# Side-chain changes in a minibinder for Nu1

Our target is the phage DNA packaging protein Nu1: MAKNKDDGTRYTYTEIAERFGVEISTASRIWSGKGLDINWPKKLVDQWLLANVIEPMRNGDVKGMIHKATLRKLEAEADLKELELRQQSGELIPVAVVQQTLAQYFYQLRQVIRSIPASSYVELFESQDALELKIKLQDKIDRQLEEIGSYEYEGTYEEQLPEDDEGTNESGEINPTAEETTTSGMGRE

We start from this three-helix minibinder: MSLLDLMLELSSPFLSPEQRREISREYRREVARAEREARDSGRRVTAMDKLRIFLRSVRRVLAR

The predicted pose of the binder on its target:
């Protein structure tokens, strides 16, 4: 029976909040609702938080990063394929390329979005009204979507030939000047 | 089946009907713009250009 456990080796909610950089209500409401018992010895509270809060947050972030990297790779492969088709005098794109590119793109996009709850739930709960929570969630989703490839992707043409893509910052530009030799030759008028 | 119809069909499990309509509108607007610019410079809008425009349109609509 858990009698006389007030020996000063226990956390208060204030101590937990300060140690982990969250509001007191996060510890007292969310984490206790998930099974945290403040009356445990500090070692057990630390172990519970590591397993149930810290590690899931990190796992969600890692999954998101892996899927974003996969999306960047798929977008770069589509650019490489276009260059190959132009060089072969084709302005055609195989239906299979479209099918594979879109299927993989949306699959990875779904996985990035599905990783958001684990990486964000503590921050979102610290919102004290529904409007603030909505704004934070929208911002998190928007940031993930903006980081998926678009701004950087349009400048990744220099990665077209993957000869030695080992960690040389992936900047082996090869033939970046796909010239327009036909119509824009305004030379000397 | 047009290229837009194919891309929308392949994307449909991931998009709401409203998102599909918005993406279709954005795509048509951007392709028309690209075709005008290409005509002015003597270039053609390729199928791969259209795929890129579609992906950007998806991102714009999802970011709203």
């Amino acid at each position: 029976m858990a009698k006389n456990k007030d020996d000063g080796t226990r956390y208060t909610y204030t101590e937990i909040a300060e140690r982990f950089g969250v509001e007191i209500s996060t510890a007292s409401r969310i984490w206790s609702g998930k099974g945290l018992d403040i009356n445990w010895p500090k070692k057990l509270v630390d172990q519970w938080l590591l397993a149930n809060v810290i590690e899931p947050m990190r796992n969600g972030d890692v999954k998101g990063m892996i899927h974003k990297a996969t999306l960047r790779k798929l977008e770069a492969e589509a650019d490489l394929k276009e260059l190959e088709l132009r060089q072969q005098s084709g302005e055609l794109i195989p239906v299979a390329v479209v099918q594979q590119t879109l299927a993989q793109y949306f699959y990875q996009l779904r996985q990035v979005i599905r990783s958001i709850p684990a990486s964000s739930y503590v921050e979102l709960f610290e919102s004290q009204d529904a409007l603030e929570l909505k704004i934070k969630l929208q911002d998190k989703i928007d940031r993930q979507l903006e980081e998926i490839g678009s701004y950087e992707y349009e400048g990744t043409y220099e990665e077209q030939l993957p000869e030695d893509d080992e960690g040389t910052n992936e900047s082996g530009e090869i033939n970046p000047t796909a010239e327009e030799t036909t119509t824009s030759g305004m030379g000397r008028e | 089946m047009s290229l837009l119809d194919l891309m929308l069909e392949l994307s449909s499990p991931f998009l709401s009907p409203e998102q599909r309509r918005e993406i279709s509108r954005e795509y048509r607007r951007e392709v028309a713009r690209a075709e005008r610019e290409a005509r002015d410079s003597g270039r053609r809008v390729t199928a791969m250009d259209k795929l890129r425009i579609f992906l950007r349109s998806v991102r714009r609509v999802l970011a709203r």

The site we consider spans two helical stretches of the target, roughly Val95 to Leu109 and Asp142 to Ser150, with neighboring loops. It mixes aliphatic, aromatic and acidic side chains.

Every structure and binding effect you will see is computed, not measured. The starting binder has no reliably predicted position on the target, and each variant builds on the best design so far.

## L6E/M7F

It seems from the prediction that L6E/M7F binds less strongly than the starting design, which we keep. These changes put a charge and an aromatic ring into the binder's first helix. Neither design docks convincingly, so contacts cannot tell us why.

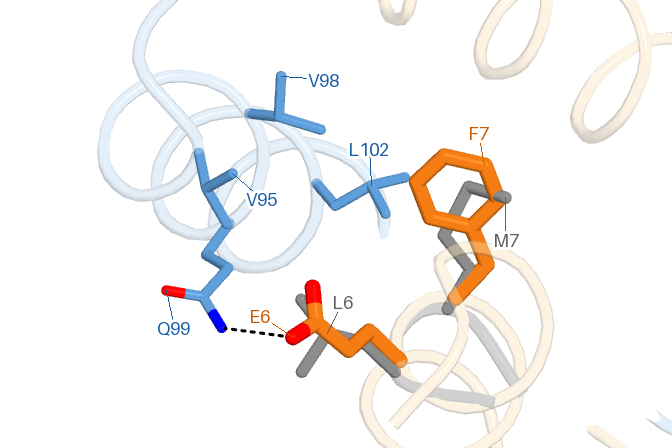
L6E/M7F near target Val95, Val98, Gln99 and Leu102, with the old binder overlaid on the new pose, old side chains gray, new ones orange and target residues blue. In every panel, a dashed line is a polar contact in that particular model; a bond that most other predictions lack is treated as absent in the text.

## V58I/A63I

Applied to the starting design, V58I/A63I is predicted to favor binding, and we carry it forward. Now a credible pose appears. In the binder's third helix, Ile58 rests against target Phe106, and Ile63 against target Leu145 and Glu146. Both add nonpolar surface, which plausibly helps, though we cannot divide the credit.

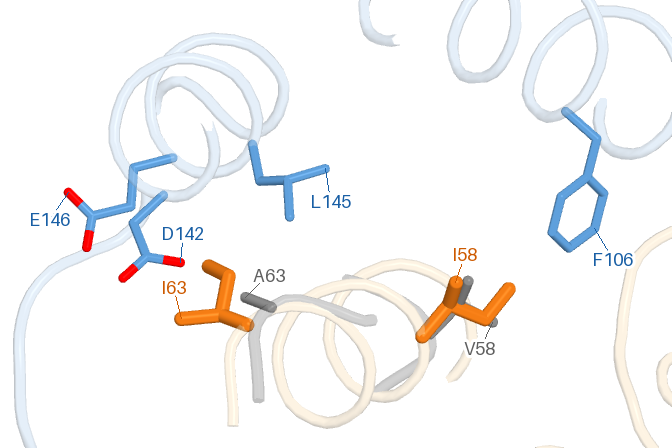
V58I/A63I beside target Phe106, Asp142, Leu145 and Glu146, with the old binder overlaid on the new pose.

## L6V/A34L/I63W

Per the model, L6V/A34L/I63W probably impairs recognition severely, so we drop it. The pose becomes unreliable. Binder Leu6 ordinarily touches target Val95 and Ile174, and valine may fall short. Tryptophan may crowd the spot where Ile63 meets target Leu145 and Glu146. Ala34, in the binder's second helix, has no consistent target partner.

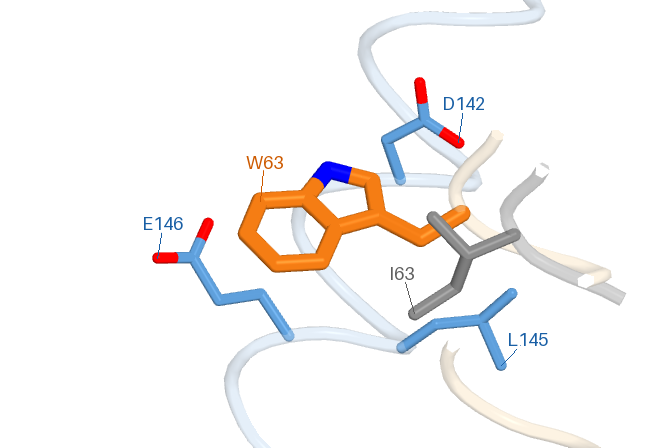
I63W with target Asp142, Leu145 and Glu146.

## S2G/A34L/L51F

The S2G/A34L/L51F variant seems, in the model, to bind less strongly than the best design so far, and we discard it. Its docking is uncertain. Of these binder residues, only Leu51 has steady contacts beforehand, with target Thr101 and Leu102. A rigid ring may fit poorly there, but A34L has now appeared in both recent losses.

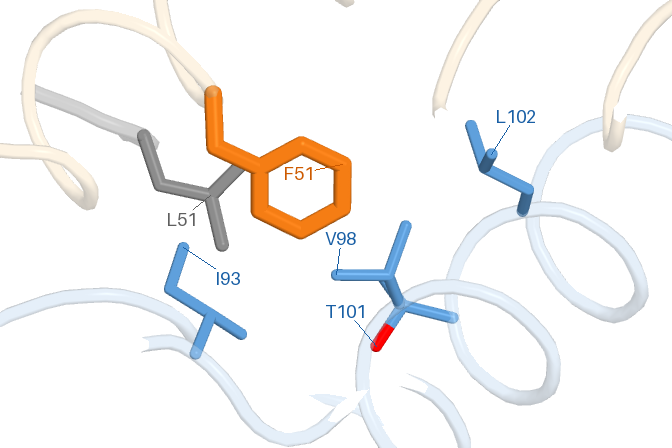
L51F with target Ile93, Val98, Thr101 and Leu102.

## D5E/L6Q

Applied to the best design so far, D5E/L6Q is expected to disfavor binding and is set aside. No dependable pose remains. Binder Asp5 has no regular partner and keeps its charge, so I suspect position 6, where a polar amide replaces the leucine lying against target Val95 and Ile174.

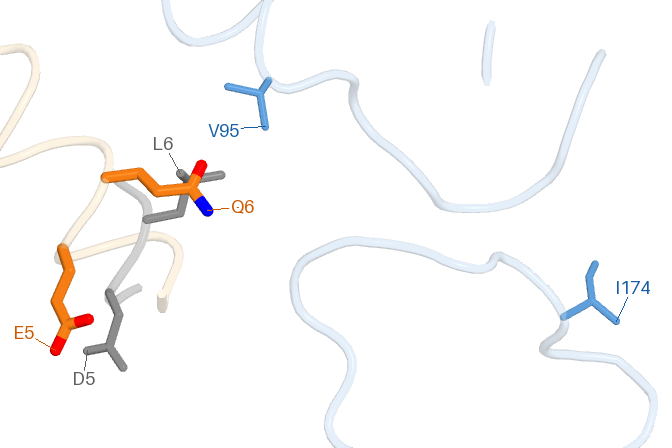
D5E/L6Q with target Val95 and Ile174.

## A34T/E37D

Per the model, A34T/E37D probably leaves recognition intact, and we keep the existing design. Neither second-helix position engages the target steadily, before or after. The binder does shift: its Ile58 gains target Tyr105, while its Leu15, Thr46 and Met48 lose target Phe106, Glu82 and Ala78, respectively.

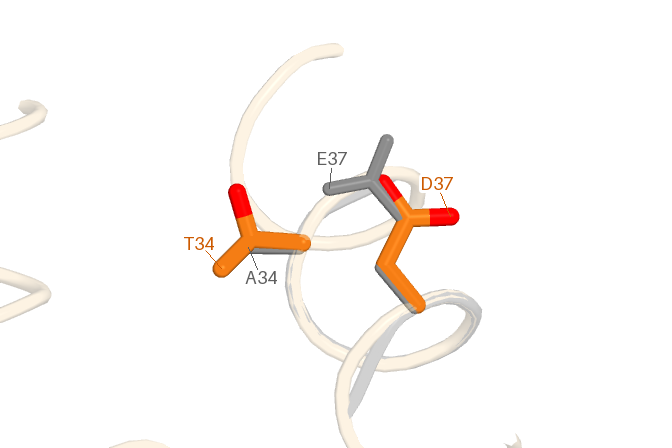
A34T/E37D, with the old binder overlaid on the new pose and no target residue near enough to draw.

## L3N/E37Y

It seems that L3N/E37Y binds less strongly in the prediction, so it goes no further. Binder Leu3 leans on target Ile174 beforehand, while Glu37 has no lasting contact. Asparagine offers less nonpolar surface and tends to weaken helices, which might explain why the variant cannot be placed reliably.

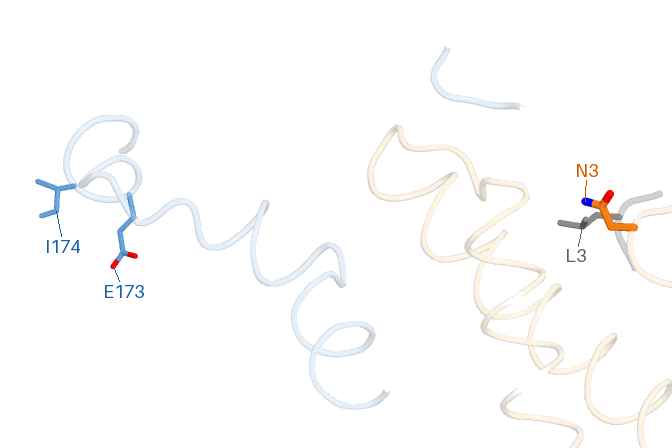
L3N with target Glu173 and Ile174.

## L10V/S11K/K50L

Applied to the best design so far, L10V/S11K/K50L strongly disfavors predicted binding, and we reject it. The pose dissolves into uncertainty. Before the changes, binder Leu10 meets target Val98, Gln99 and Leu102, and Ser11 sits against target Phe106, perhaps leaving little room for lysine. Binder Lys50 has no steady partner. Any of these changes could contribute.

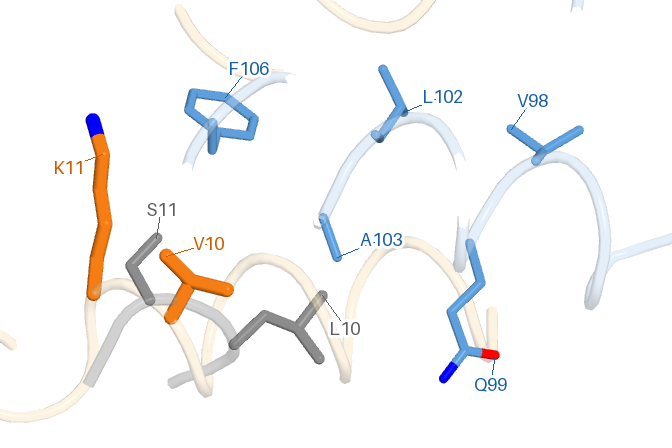
L10V/S11K with target Val98, Gln99, Leu102, Ala103 and Phe106.

## A47V/I63Q

Per the model, A47V/I63Q probably impairs recognition, and we leave it behind. These changes sit at opposite ends of the binder's third helix, and the docking becomes doubtful. Branched valine may be too large where Ala47 meets target Ile93, while glutamine may replace Ile63 poorly against target Leu145 and Glu146.

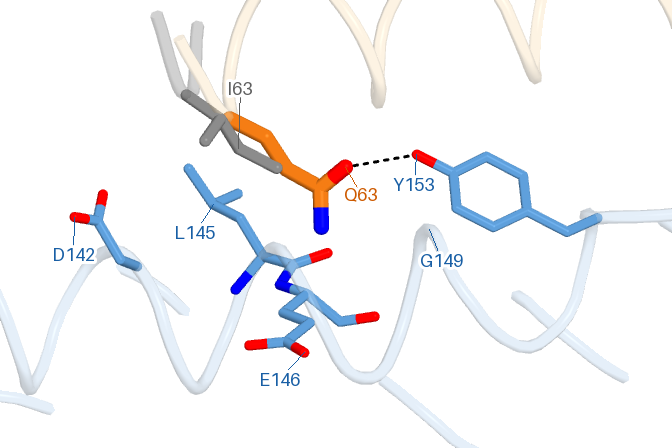
I63Q with target Asp142, Leu145, Glu146, Gly149 and Tyr153.

## E30V/A47R

The E30V/A47R variant also seems to bind less strongly in the model, and is dropped. It has no trustworthy pose. Binder Glu30 lacks a regular target contact, but Ala47 is enlarged again, which suggests that space beside target Ile93 is tight.

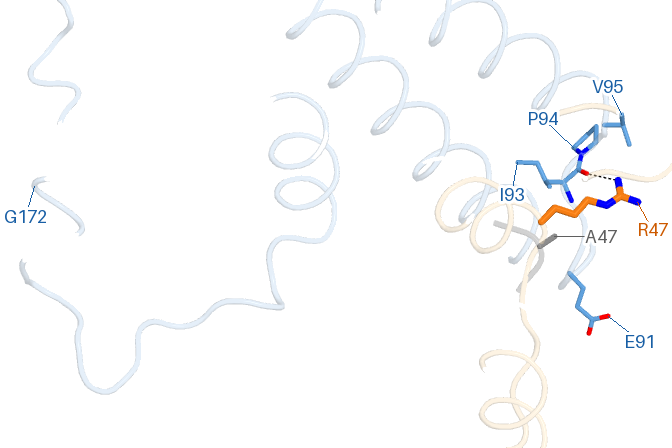
A47R with target Glu91, Ile93, Pro94, Val95 and Gly172.

## T46M/F54M

Applied to the best design so far, T46M/F54M is predicted to be binding-neutral, and we do not adopt it. At binder loop position 46, a hydrogen bond to target Glu82 gives way to contact with target Gly90. Met54 lacks Phe54's contact with target Leu102, which binder Leu51 also loses as the pose moves. Those interactions appear dispensable or compensated.

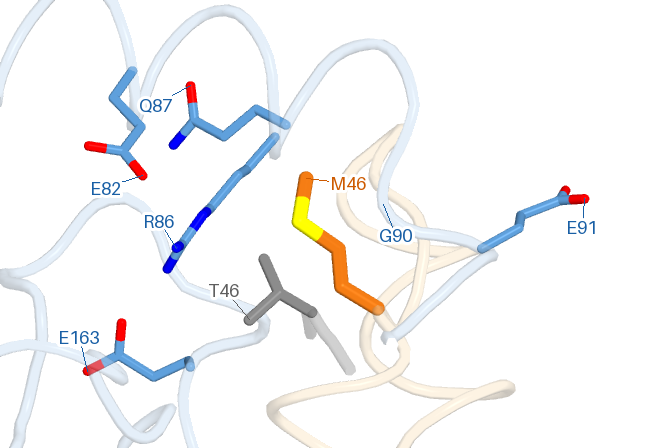
T46M with target Glu82, Arg86, Gln87, Gly90, Glu91 and Glu163.

## Q19T/D40A/L55I

Per the model, Q19T/D40A/L55I probably enhances recognition, and it becomes the best design so far. Binder Leu55 touches target Tyr105, whereas Ile55 also reaches target Leu102. The branched shape may suit this hydrophobic patch, although changes at 19 and 40, without steady contacts, could help indirectly. The pose adjusts, separating binder Thr46 from target Glu82 and binder Met48 from target Ala78.

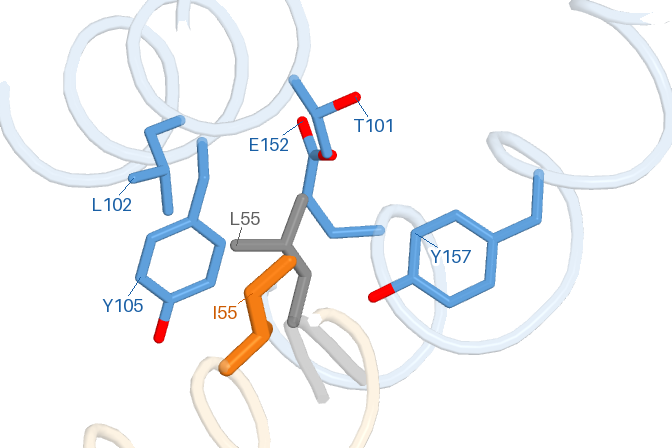
L55I with target Thr101, Leu102, Tyr105, Glu152 and Tyr157.

## R59K/L62Y

It seems from the calculation that R59K/L62Y binds less strongly, so we pass over it. Binder Lys59 retains Arg59's contact with target Gly149, adds Tyr105, and forms salt bridges with Glu75 and Glu152. Binder Leu62 grazes target Leu109 and Leu145, while Tyr62 grazes only Leu145. These contacts do not readily explain the loss, and new salt bridges evidently guarantee no gain.

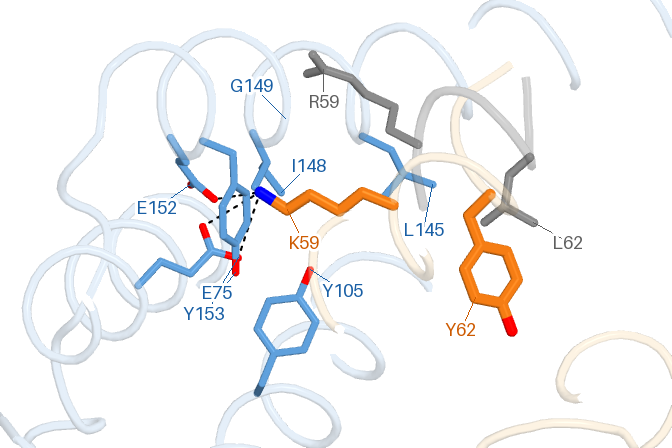
R59K/L62Y with target Glu75, Tyr105, Leu145, Ile148, Gly149, Glu152 and Tyr153.

## L10S/I63R

Applied to the best design so far, L10S/I63R is binding-neutral in the prediction and is not retained. Binder Ser10 keeps target Leu102 but loses Val98 and Gln99. Binder Arg63 keeps target Leu145, perhaps through its aliphatic stem, but loses Glu146. The pose shifts, breaking binder Arg44's salt bridge to target Glu91. Notice that neither changed position strictly requires a hydrophobic residue.

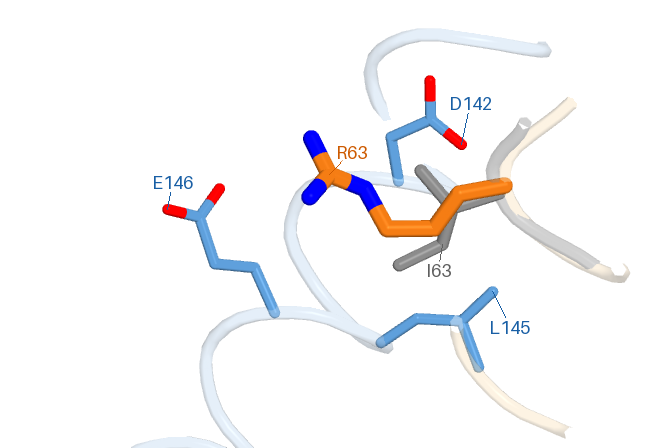
I63R beside target Asp142, Leu145 and Glu146, with the old binder overlaid on the new pose.

## L3F/L15H

Per the model, L3F/L15H probably impairs recognition greatly, and we discard it. Its placement is unreliable. Beforehand, binder Leu3 only brushes target Ile93 and Val98, while Leu15, in a loop, lies against target Phe106. Polar histidine may cover that ring poorly, or phenylalanine may crowd the first helix.

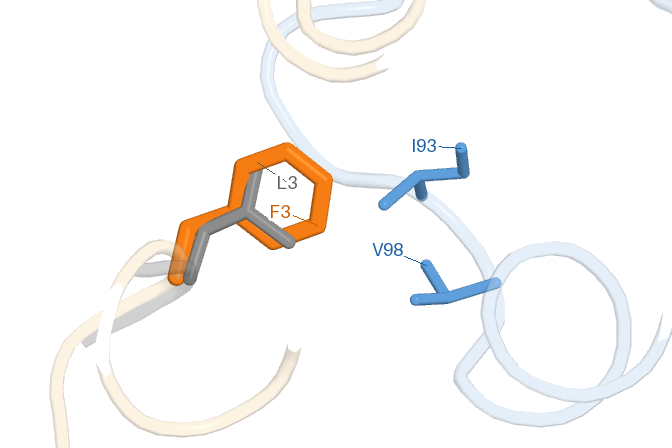
L3F beside target Ile93 and Val98, with the variant overlaid on the earlier design's pose.

## I23V/R59S

It seems that I23V/R59S binds far more strongly in the prediction, and we keep it. Binder position 23 has no steady target contact either way. Where binder Arg59 touches target Gly149, Ser59 instead nestles against target Leu145 and hydrogen-bonds to its backbone and to target Tyr105. The binder resettles, bringing its Met48 onto target Tyr153, Glu154 and Gly155. A short polar side chain plausibly allows a closer fit, although I23V may contribute.

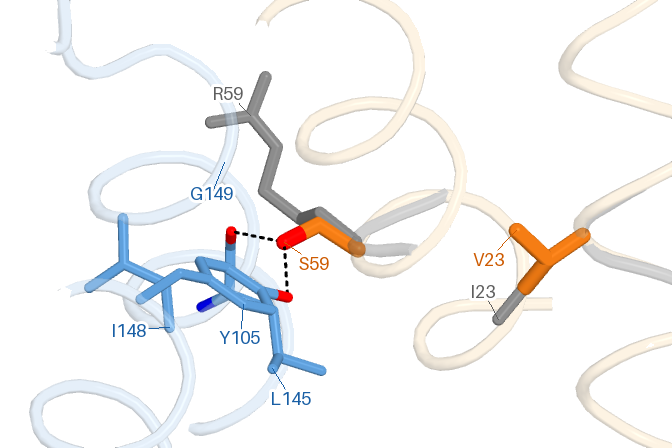
I23V/R59S with target Tyr105, Leu145, Ile148 and Gly149, the old binder overlaid on the new pose.

## What this target wants

Our best design overall carries Q19T/I23V/D40A/L55I/V58I/R59S/A63I: MSLLDLMLELSSPFLSPETRREVSREYRREVARAEREARASGRRVTAMDKLRIFIRSISRVLIR

Its interface is confidently modelled, and its predicted binding far exceeds the starting design's.

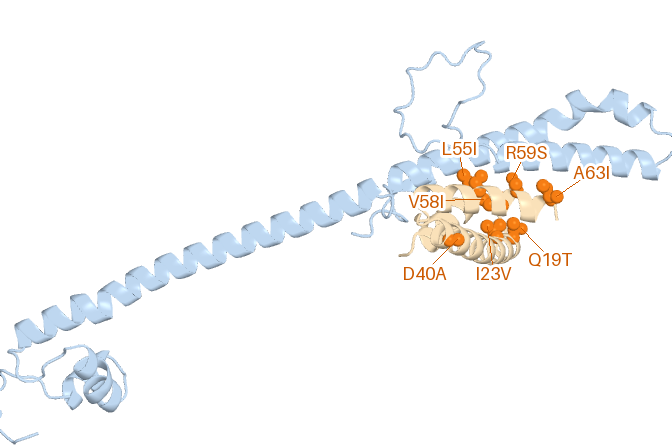
The final complex, with the target pale blue, the binder pale orange and changed side chains as orange spheres.

The predictions favor a largely hydrophobic face, led by the binder's third helix. Its Leu51, Phe54 and Ile55 gather around target Leu102, Ile55 and Ile58 meet target Tyr105, and Leu62 and Ile63 cover target Leu145. From the binder's first helix and following loop, Leu6, Met7 and Leu10 cover the target's Val95 to Leu102 stretch, while Ser11, Phe14 and Leu15 surround target Phe106.

They also favor small residues at close approaches: binder Ser59 for hydrogen bonding, and Ala47 beside target Ile93, with a backbone hydrogen bond to target Gly90. At the edge, binder Met48 lies along the target's Tyr153 loop, and binder Arg52 forms a salt bridge with target Glu152.

The predictions caution against enlarging binder Ala47, replacing Leu3, Leu6 or Leu15, and putting aromatic rings at 51, 62 or 63. Positions 10, 46, 54 and 63 tolerate some substitution. Because every variant combines changes, each of these preferences remains an inference.